The starting design was an antibody Fv modelled against a DUF4340 domain-containing protein, sitting across several strands and their neighbouring loops. All structures and binding effects described here were computed, and none was measured.

Target: MGQLLRLNFENVDNTFKLLSALPNDRRVDELELLVNGEMKVLQRDGEKWKFKDNENFDSNRLADAIGKAITLRFRII

Starting Fv: VH: QVQLVQSGAEVKKPGASVKVSCKAFGYIFTGANIHWVRQAPGQGLEWVGWISALFGLTRYAQKFQGRVTMTRDTSISTAYMELSRLRSDDTAVYYCARQDLDYVPRLDSWGQGTMVTVSS VL: DIQMTQSPSSVSASVGDRVTIACQASQYVVSFLNWYQQRPGKAPQLLIYAASSLQSGVPSRFSGSGSGTDFTLTINSLQPEDFATYYCQQTYSSPWTFGGGTKLEIK

Predicted complex (target, then binder):
């Protein structure tokens, strides 16, 4: 279980917590996380991230911000 | 020791509103969501929704959307649930419950419950 | 919404018995499944979280198992204080739905 983290995105604070175990090689296409206490699955979408089965543009901008924060912090490939 | 203390029982007429409070003790209030769960007499548990103590974000079950409002006051570590346009089938015990955001999703502490009776 | 079906709706048992309660989700919930105990007139109390993890302070005679859609709560060597109603709850997707409950009664 990962540490509870905070992200300010477009002047709105969010919390997120990584639930997935990370592989040793740090190659992941999907991440299970809590976003503001709710279960979400984060998937790669090219160079961006999106929430699984989600077509909402605004929530997928948050998904990308979270995915990039996770990539940087945990050195995801 | 985590404790949630709820406001006392309420008797209401149909069409009125009720506001139940839930005061938190023994943990950092802003580190959790507060969920509301109700139980009609002799019935099972029904999830109403949650509020983020830190940000005031809410999620409601569709059944209650438009009738329920959840708020909180972080200065007194208290969450509130207001249910409007009451009808007799809203008669239930209303519980608040804590979801510690630092753990897997679970409701690990519950208030004592608040009986809301709606009678004509 | 994910529907949770508990079975049986009630069970009658004696002190010392082993009791098994089932919970089935209408959709895959991984292991985001909790069990609660509710004694008459009291608030629910968390017993098991994440399908099989025992909450602090809960006796080891309680255990949970399963993943995906099929889950089981087992009580080994039933004690008098275990006569209560038991609820499962999925926390994979909002709304966080509960099962209908299983009432455990003394025989």
């Amino acid at each position: 279980m990962g540490q509870l983290l905070r992200l300010n995105f477009e002047n709105v604070d969010n919390t997120f917590k990584l639930l997935s175990a990370l592989p040793n090689d740090r190659r992941v296409d999907e991440l299970e996380l809590l976003v503001n206490g709710e279960m979400k699955v984060l998937q790669r979408d090219g160079e961006k991230w999106k929430f699984k089965d989600n077509e909402n543009f605004d929530s997928n901008r948050l998904a990308d911000a979270i995915g990039k924060a996770i990539t940087l912090r945990f050195r995801i490939i | 020791q985590v404790q949630l203390v709820q406001s006392g029982a309420e008797v209401k007429k149909p069409g009125a509103s009720v506001k139940v409070s839930c005061k938190a003790f023994g943990y950092i209030f802003t580190g959790a969501n507060i969920h509301w769960v109700r139980q009609a007499p002799g019935q099972g548990l029904e999830w109403v929704g949650w509020i983020s103590a830190l940000f005031g974000l809410t999620r409601y079950a569709q059944k209650f959307q438009g009738r329920v409002t959840m708020t909180r006051d972080t200065s007194i570590s208290t969450a509130y649930m207001e249910l409007s346009r009451l009808r007799s089938d809203d008669t239930a015990v209303y519980y608040c419950a804590r979801q510690d955001l630092d753990y897997v999703p679970r409701l690990d502490s519950w208030g004592q419950g608040t009986m809301v009776t709606v009678s004509s | 919404d994910i529907q949770m079906t508990q079975s049986p709706s009630s069970v009658s048992a004696s002190v010392g018995d082993r009791v098994t309660i089932a919970c089935q989700a209408s959709q895959y919930v991984v292991s985001f499944l909790n069990w609660y105990q509710q004694r008459p007139g009291k608030a629910p109390q968390l017993l098991i979280y994440a399908a099989s993890s025992l909450q602090s302070g809960v006796p080891s005679r309680f255990s949970g198992s399963g993943s995906g859609t099929d889950f089981t709560l087992t009580i080994n060597s039933l004690q008098p204080e275990d006569f209560a109603t038991y609820y499962c709850q999925q926390t994979y997707s909002s709304p966080w739905t509960f099962g209908g409950g299983t009432k455990l009664e003394i025989k």

With each chain numbered sequentially, heavy-chain N33 and Q99 hydrogen-bonded to the backbone of target loop residues N36 and G37, respectively. Next door, target E38 was held by heavy-chain W50 and R59 and light-chain S94. In CDR-H2, F55 lay on the target's D13–T15 strand and L57 against its N36. CDR-H3 reached target M1, L4, K17 and L34, while light-chain F32 and Y92 covered target M39. Each candidate was built on, and compared with, the best design up to that point, called the reference.

The first candidate combined heavy-chain W50R/L101H with light-chain Y92P, and predicted binding was diminished. W50 had packed against and hydrogen-bonded to target E38, L101 had rested on target L4, and Y92 on target M39. The variant could not be placed reliably, so its contacts are unknown. Lost nonpolar packing is a plausible cause, but no single substitution can be blamed.

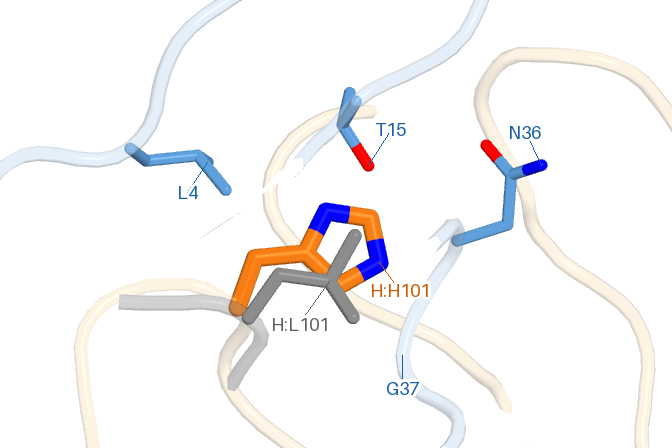
Heavy-chain L101H laid onto the reference pose near target L4, T15, N36 and G37, with the old side chain gray, the new one orange and target residues blue. Each close-up shows one of several predicted models, with close polar atoms joined by dashes; only those that persist from model to model count as bonds in the text.

Light-chain Y92R likely made the binder neither tighter nor looser than the reference. Arginine at this CDR-L3 position lay against target M39 as tyrosine had, suggesting that its long aliphatic stem could stand in for the ring. Tyrosine was kept.

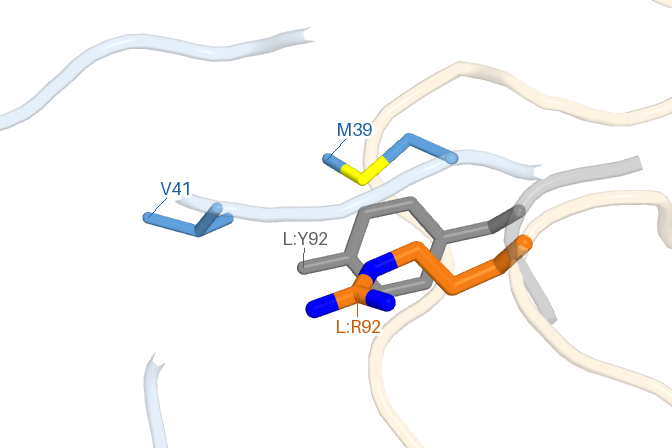
Light-chain Y92R beside target M39 and V41.

In the heavy-chain Q99V/D102Y/P105I variant, the modelled interaction was weakened. These CDR-H3 residues had supplied, in order, a hydrogen bond to the target G37 backbone, a salt bridge with target K17 and packing against target L34. Valine has no polar side-chain group and tyrosine no negative charge, but without a trustworthy pose the cause remained uncertain.

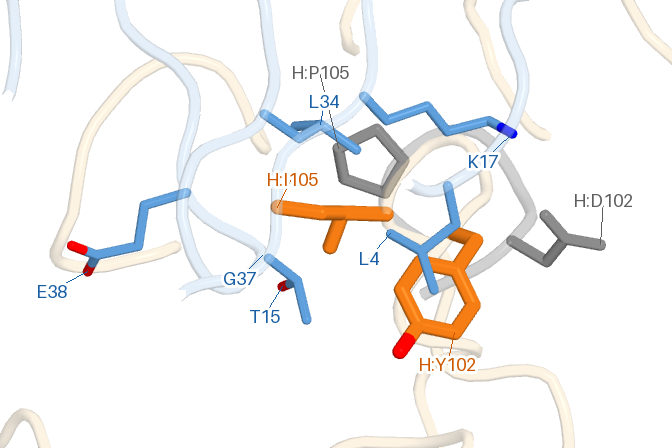
Heavy-chain D102Y/P105I laid onto the reference pose near target L4, K17, L34 and G37.

With heavy-chain R59S/V104L and light-chain V30K included, the binder was predicted to outbind the reference by a wide margin. In CDR-L1, K30 formed a salt bridge with target E32, where valine had made no lasting contact. In CDR-H3, L104 rested on target M1, as the smaller valine had. In CDR-H2, S59 gave up the salt bridge and only grazed target E38. Light-chain S94 also lost its bond to E38, and heavy-chain L57 its packing on target N36. The gains evidently outweighed these losses, though this comparison could not divide the credit. All three substitutions entered the reference.

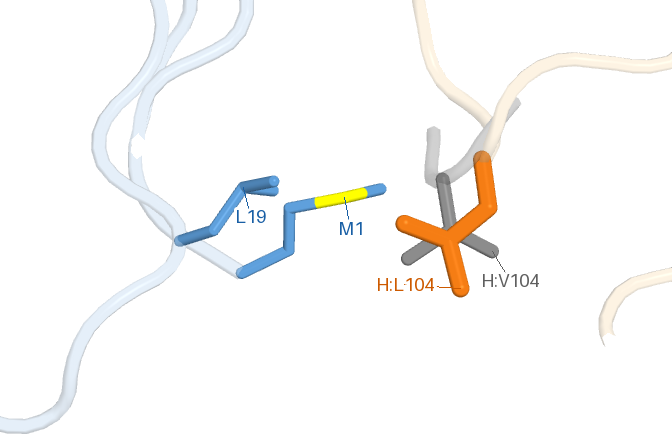
Heavy-chain V104L beside target M1 and L19.

Heavy-chain F55M/L57N with light-chain F32L was expected to weaken binding greatly. F55 had spread over target R6, D13, N14 and T15, whereas methionine reached only V12. N57 lost even leucine's glancing contacts, and L32 kept target M39 but let go of L19. Thinner packing in both chains may explain the drop.

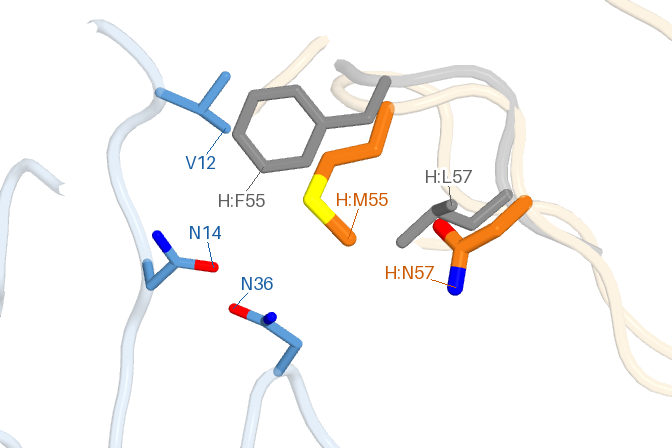
Heavy-chain F55M/L57N near target V12, N14 and N36, with the old binder laid onto the new pose.

The next candidate, heavy-chain L104V, diminished computed binding. Both side chains met target M1, and heavy-chain Q99 even gained packing on target G37, so the contacts alone did not explain it. Leucine's extra carbon may bury more nonpolar surface. This reversion indicated that V104L had contributed to the earlier gain, and leucine stayed.

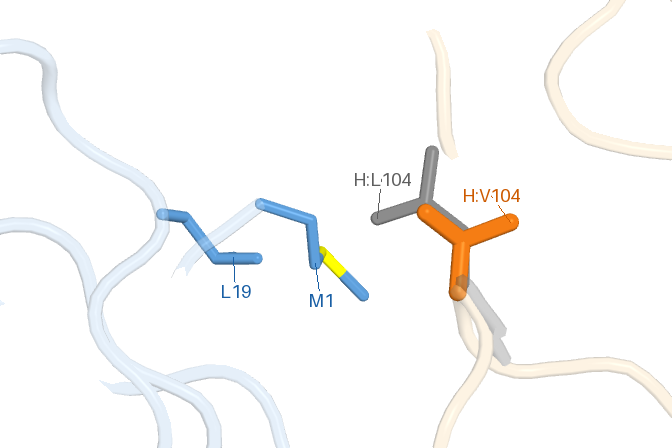
Heavy-chain L104V beside target M1 and L19.

Heavy-chain P105D likely made the Fv a far looser binder. Proline had sat against target L34, and no dependable pose emerged with aspartate. A carboxylate is costly to bury beside leucine, and removing proline may also have relaxed the shape of CDR-H3.

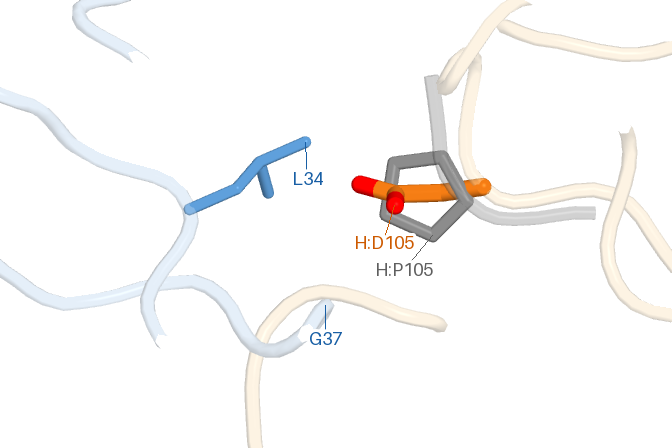
Heavy-chain P105D laid onto the reference pose near target L34 and G37.

In the heavy-chain Y103L variant, the predicted interaction was strengthened. The position itself did little directly: tyrosine had brushed target M1 and L34, and leucine brushed only L34. Elsewhere, heavy-chain L54, L57 and D102 gained packing on target R6, V12 and L4, respectively, while heavy-chain F55 came off target T15. Removing a bulky ring from CDR-H3 perhaps let the Fv settle differently. This candidate became the reference.

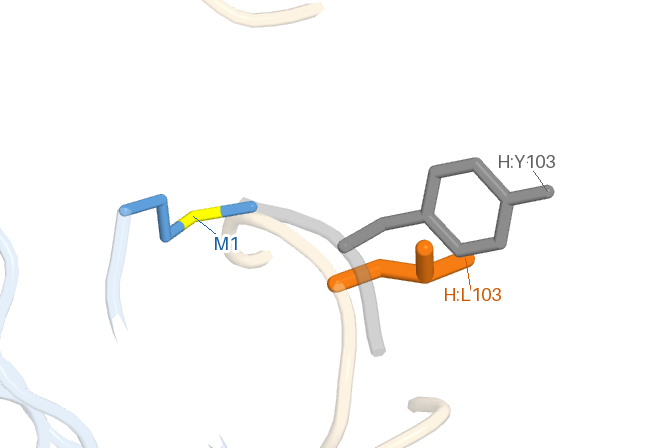
Heavy-chain Y103L beside target M1.

As long as it carried heavy-chain F55R, the binder was predicted to underperform the reference. Arginine exchanged the ring's packing on target D13 and N14 for contact with V12 and a hydrogen bond to N14, while heavy-chain L57 lost its hold on V12. The new bond may not have repaid the cost of accommodating a long, charged side chain.

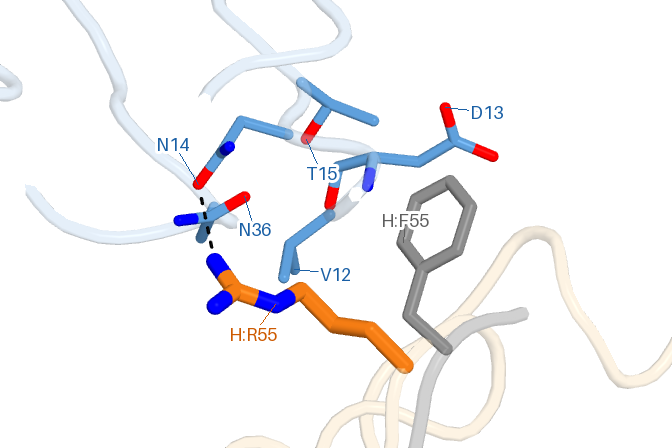
Heavy-chain F55R among target V12, D13, N14, T15 and N36.

Heavy-chain L104K was expected to weaken binding sharply. Leucine had leaned on target M1, but lysine found no stable partner, and heavy-chain L54 and D102 lost their packing on target R6 and L4. Together with the valine result, this suggested that the position needed both size and nonpolar character.

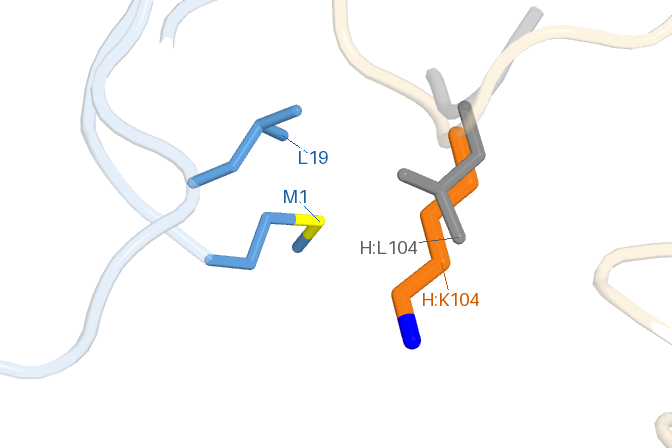
Heavy-chain L104K beside target M1 and L19.

Heavy-chain F55H came next, and modelled binding was essentially unaffected. Instead of lying on target D13 and N14, histidine packed against V12 and N36 and hydrogen-bonded to the latter. Heavy-chain L57 again lost target V12. The gains and losses apparently cancelled, and the reference stood.

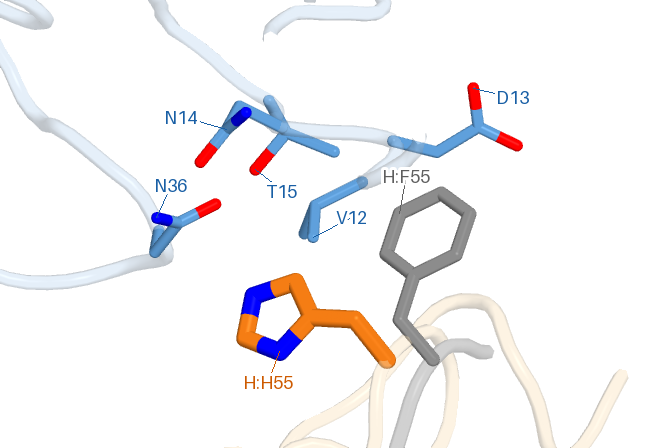
Heavy-chain F55H among target V12, D13, N14, T15 and N36.

Heavy-chain F55N likely made the Fv a tighter binder. In place of the ring's contacts with target D13 and N14, asparagine packed on V12 and hydrogen-bonded to both N36 and the D13 backbone. Unlike arginine and histidine, it also left heavy-chain L57 on target V12. A compact, neutral amide seemed able to bridge strand and loop without disturbing its neighbour. It was carried into the reference.

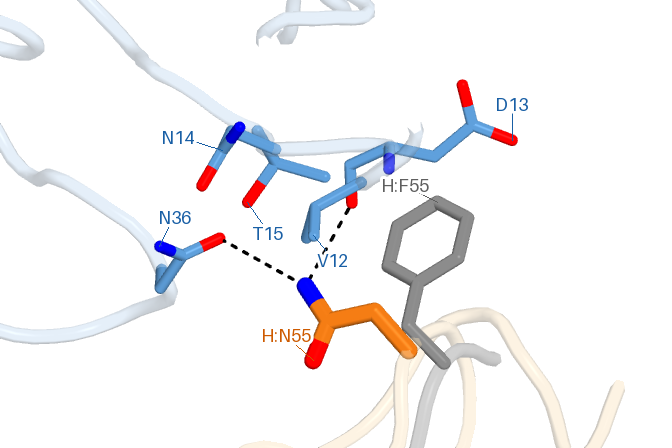
Heavy-chain F55N among target V12, D13, N14, T15 and N36.

In the light-chain F32L variant, the computed interaction was preserved. Leucine at this CDR-L1 position retained target M39 and lost L19, so the latter contact appeared dispensable. This pointed to heavy-chain F55M/L57N as the likelier source of the earlier drop, although the background had since changed. Phenylalanine remained.

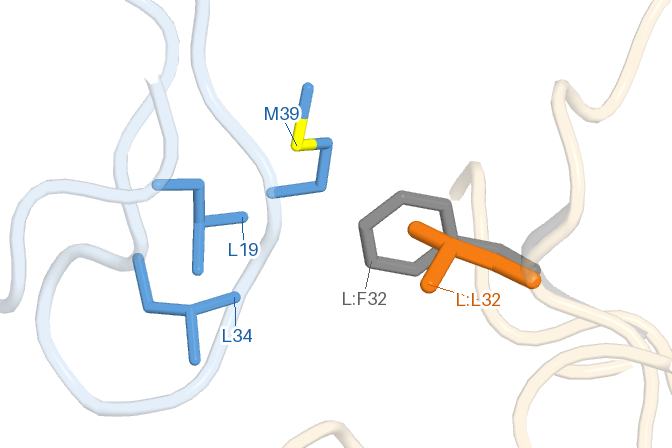
Light-chain F32L near target L19, L34 and M39.

With heavy-chain W50H included, the binder was predicted to track the reference closely. Histidine in this CDR-H2 position kept the hydrogen bond to target E38 but not tryptophan's packing, and light-chain S94 lost a bond to E38 that it had regained by then. One ring nitrogen donating to the carboxylate may have been enough. The substitution was not adopted.

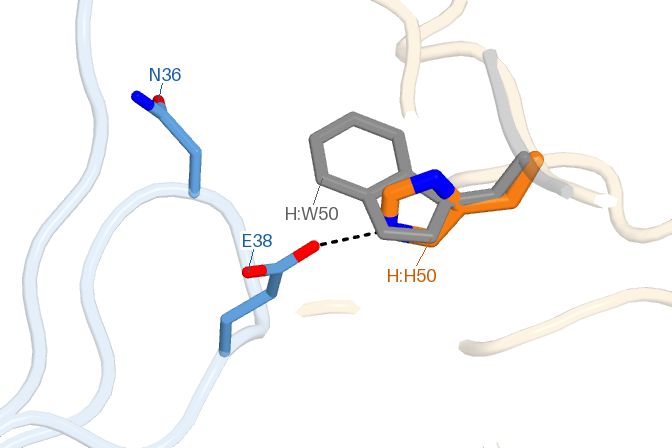
Heavy-chain W50H beside target N36 and E38.

Light-chain Y92N was expected to leave binding about as it was. Asparagine only skimmed target M39, where tyrosine had packed against it. Alongside the arginine result, this implied that the ring added little. The reference was unchanged.

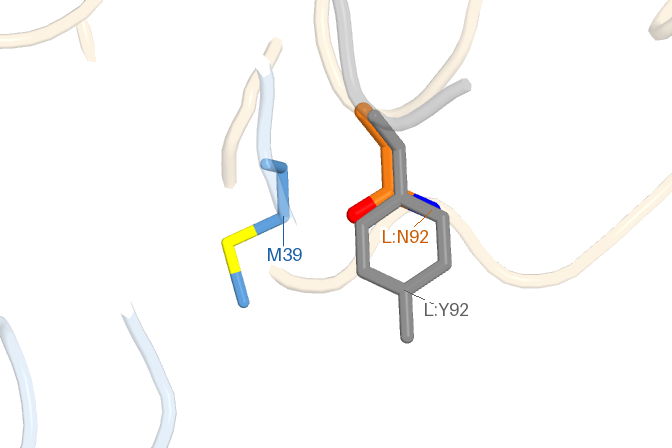
Light-chain Y92N beside target M39.

When light-chain K30R was examined, predicted binding was largely unaffected. Arginine reproduced lysine's salt bridge with target E32, suggesting that either positive group could serve. Lysine was retained.

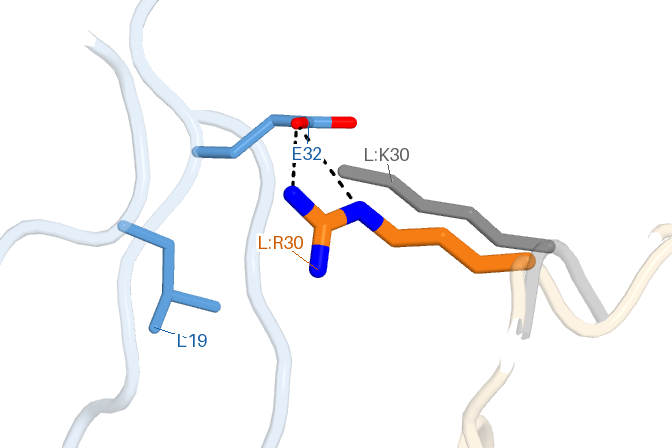
Light-chain K30R near target L19 and E32.

The best design overall carried heavy-chain F55N/R59S/Y103L/V104L and light-chain V30K. Its predicted binding ranked far above the start, and its interface was modelled with confidence.

Final Fv: VH: QVQLVQSGAEVKKPGASVKVSCKAFGYIFTGANIHWVRQAPGQGLEWVGWISALNGLTSYAQKFQGRVTMTRDTSISTAYMELSRLRSDDTAVYYCARQDLDLLPRLDSWGQGTMVTVSS VL: DIQMTQSPSSVSASVGDRVTIACQASQYVKSFLNWYQQRPGKAPQLLIYAASSLQSGVPSRFSGSGSGTDFTLTINSLQPEDFATYYCQQTYSSPWTFGGGTKLEIK

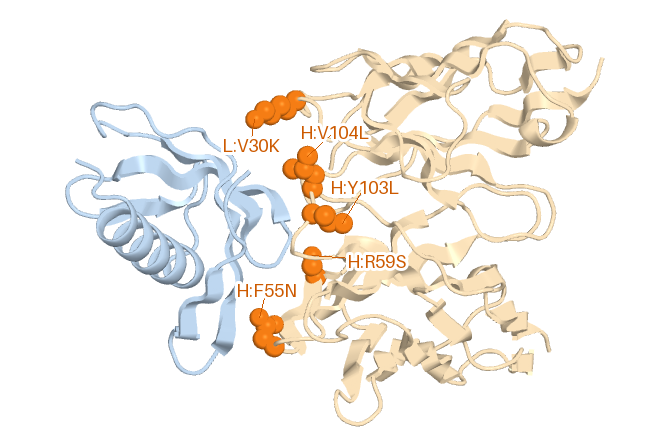
The whole final complex, with the target pale blue, the binder pale orange and side chains that differ from the start as orange spheres.

For this target, the predictions favored a small, neutral hydrogen-bonding residue at heavy-chain 55, linking target D13 and N36, flanked by heavy-chain L54 and L57 on target R6 and V12. In CDR-H3 they preferred leucine over tyrosine at 103, proline at 105 against target L34, and leucine at 104, even though its M1 contact was not a steady feature of the final model. Lysine or arginine at light-chain 30 paired with target E32, though the benefit of that charge was never isolated.

The final interface also used heavy-chain N33 and Q99 on the target's N36–G37 backbone, L101 on target L4, D102 on target K17 and a hydrogen-bond donor at heavy-chain 50 for target E38. Of these, only position 50 was varied alone. Light-chain 32 and 92 tolerated the single substitutions tried. The predictions argued most clearly against lysine or the smaller valine at heavy-chain 104, aspartate at heavy-chain 105 and arginine at heavy-chain 55.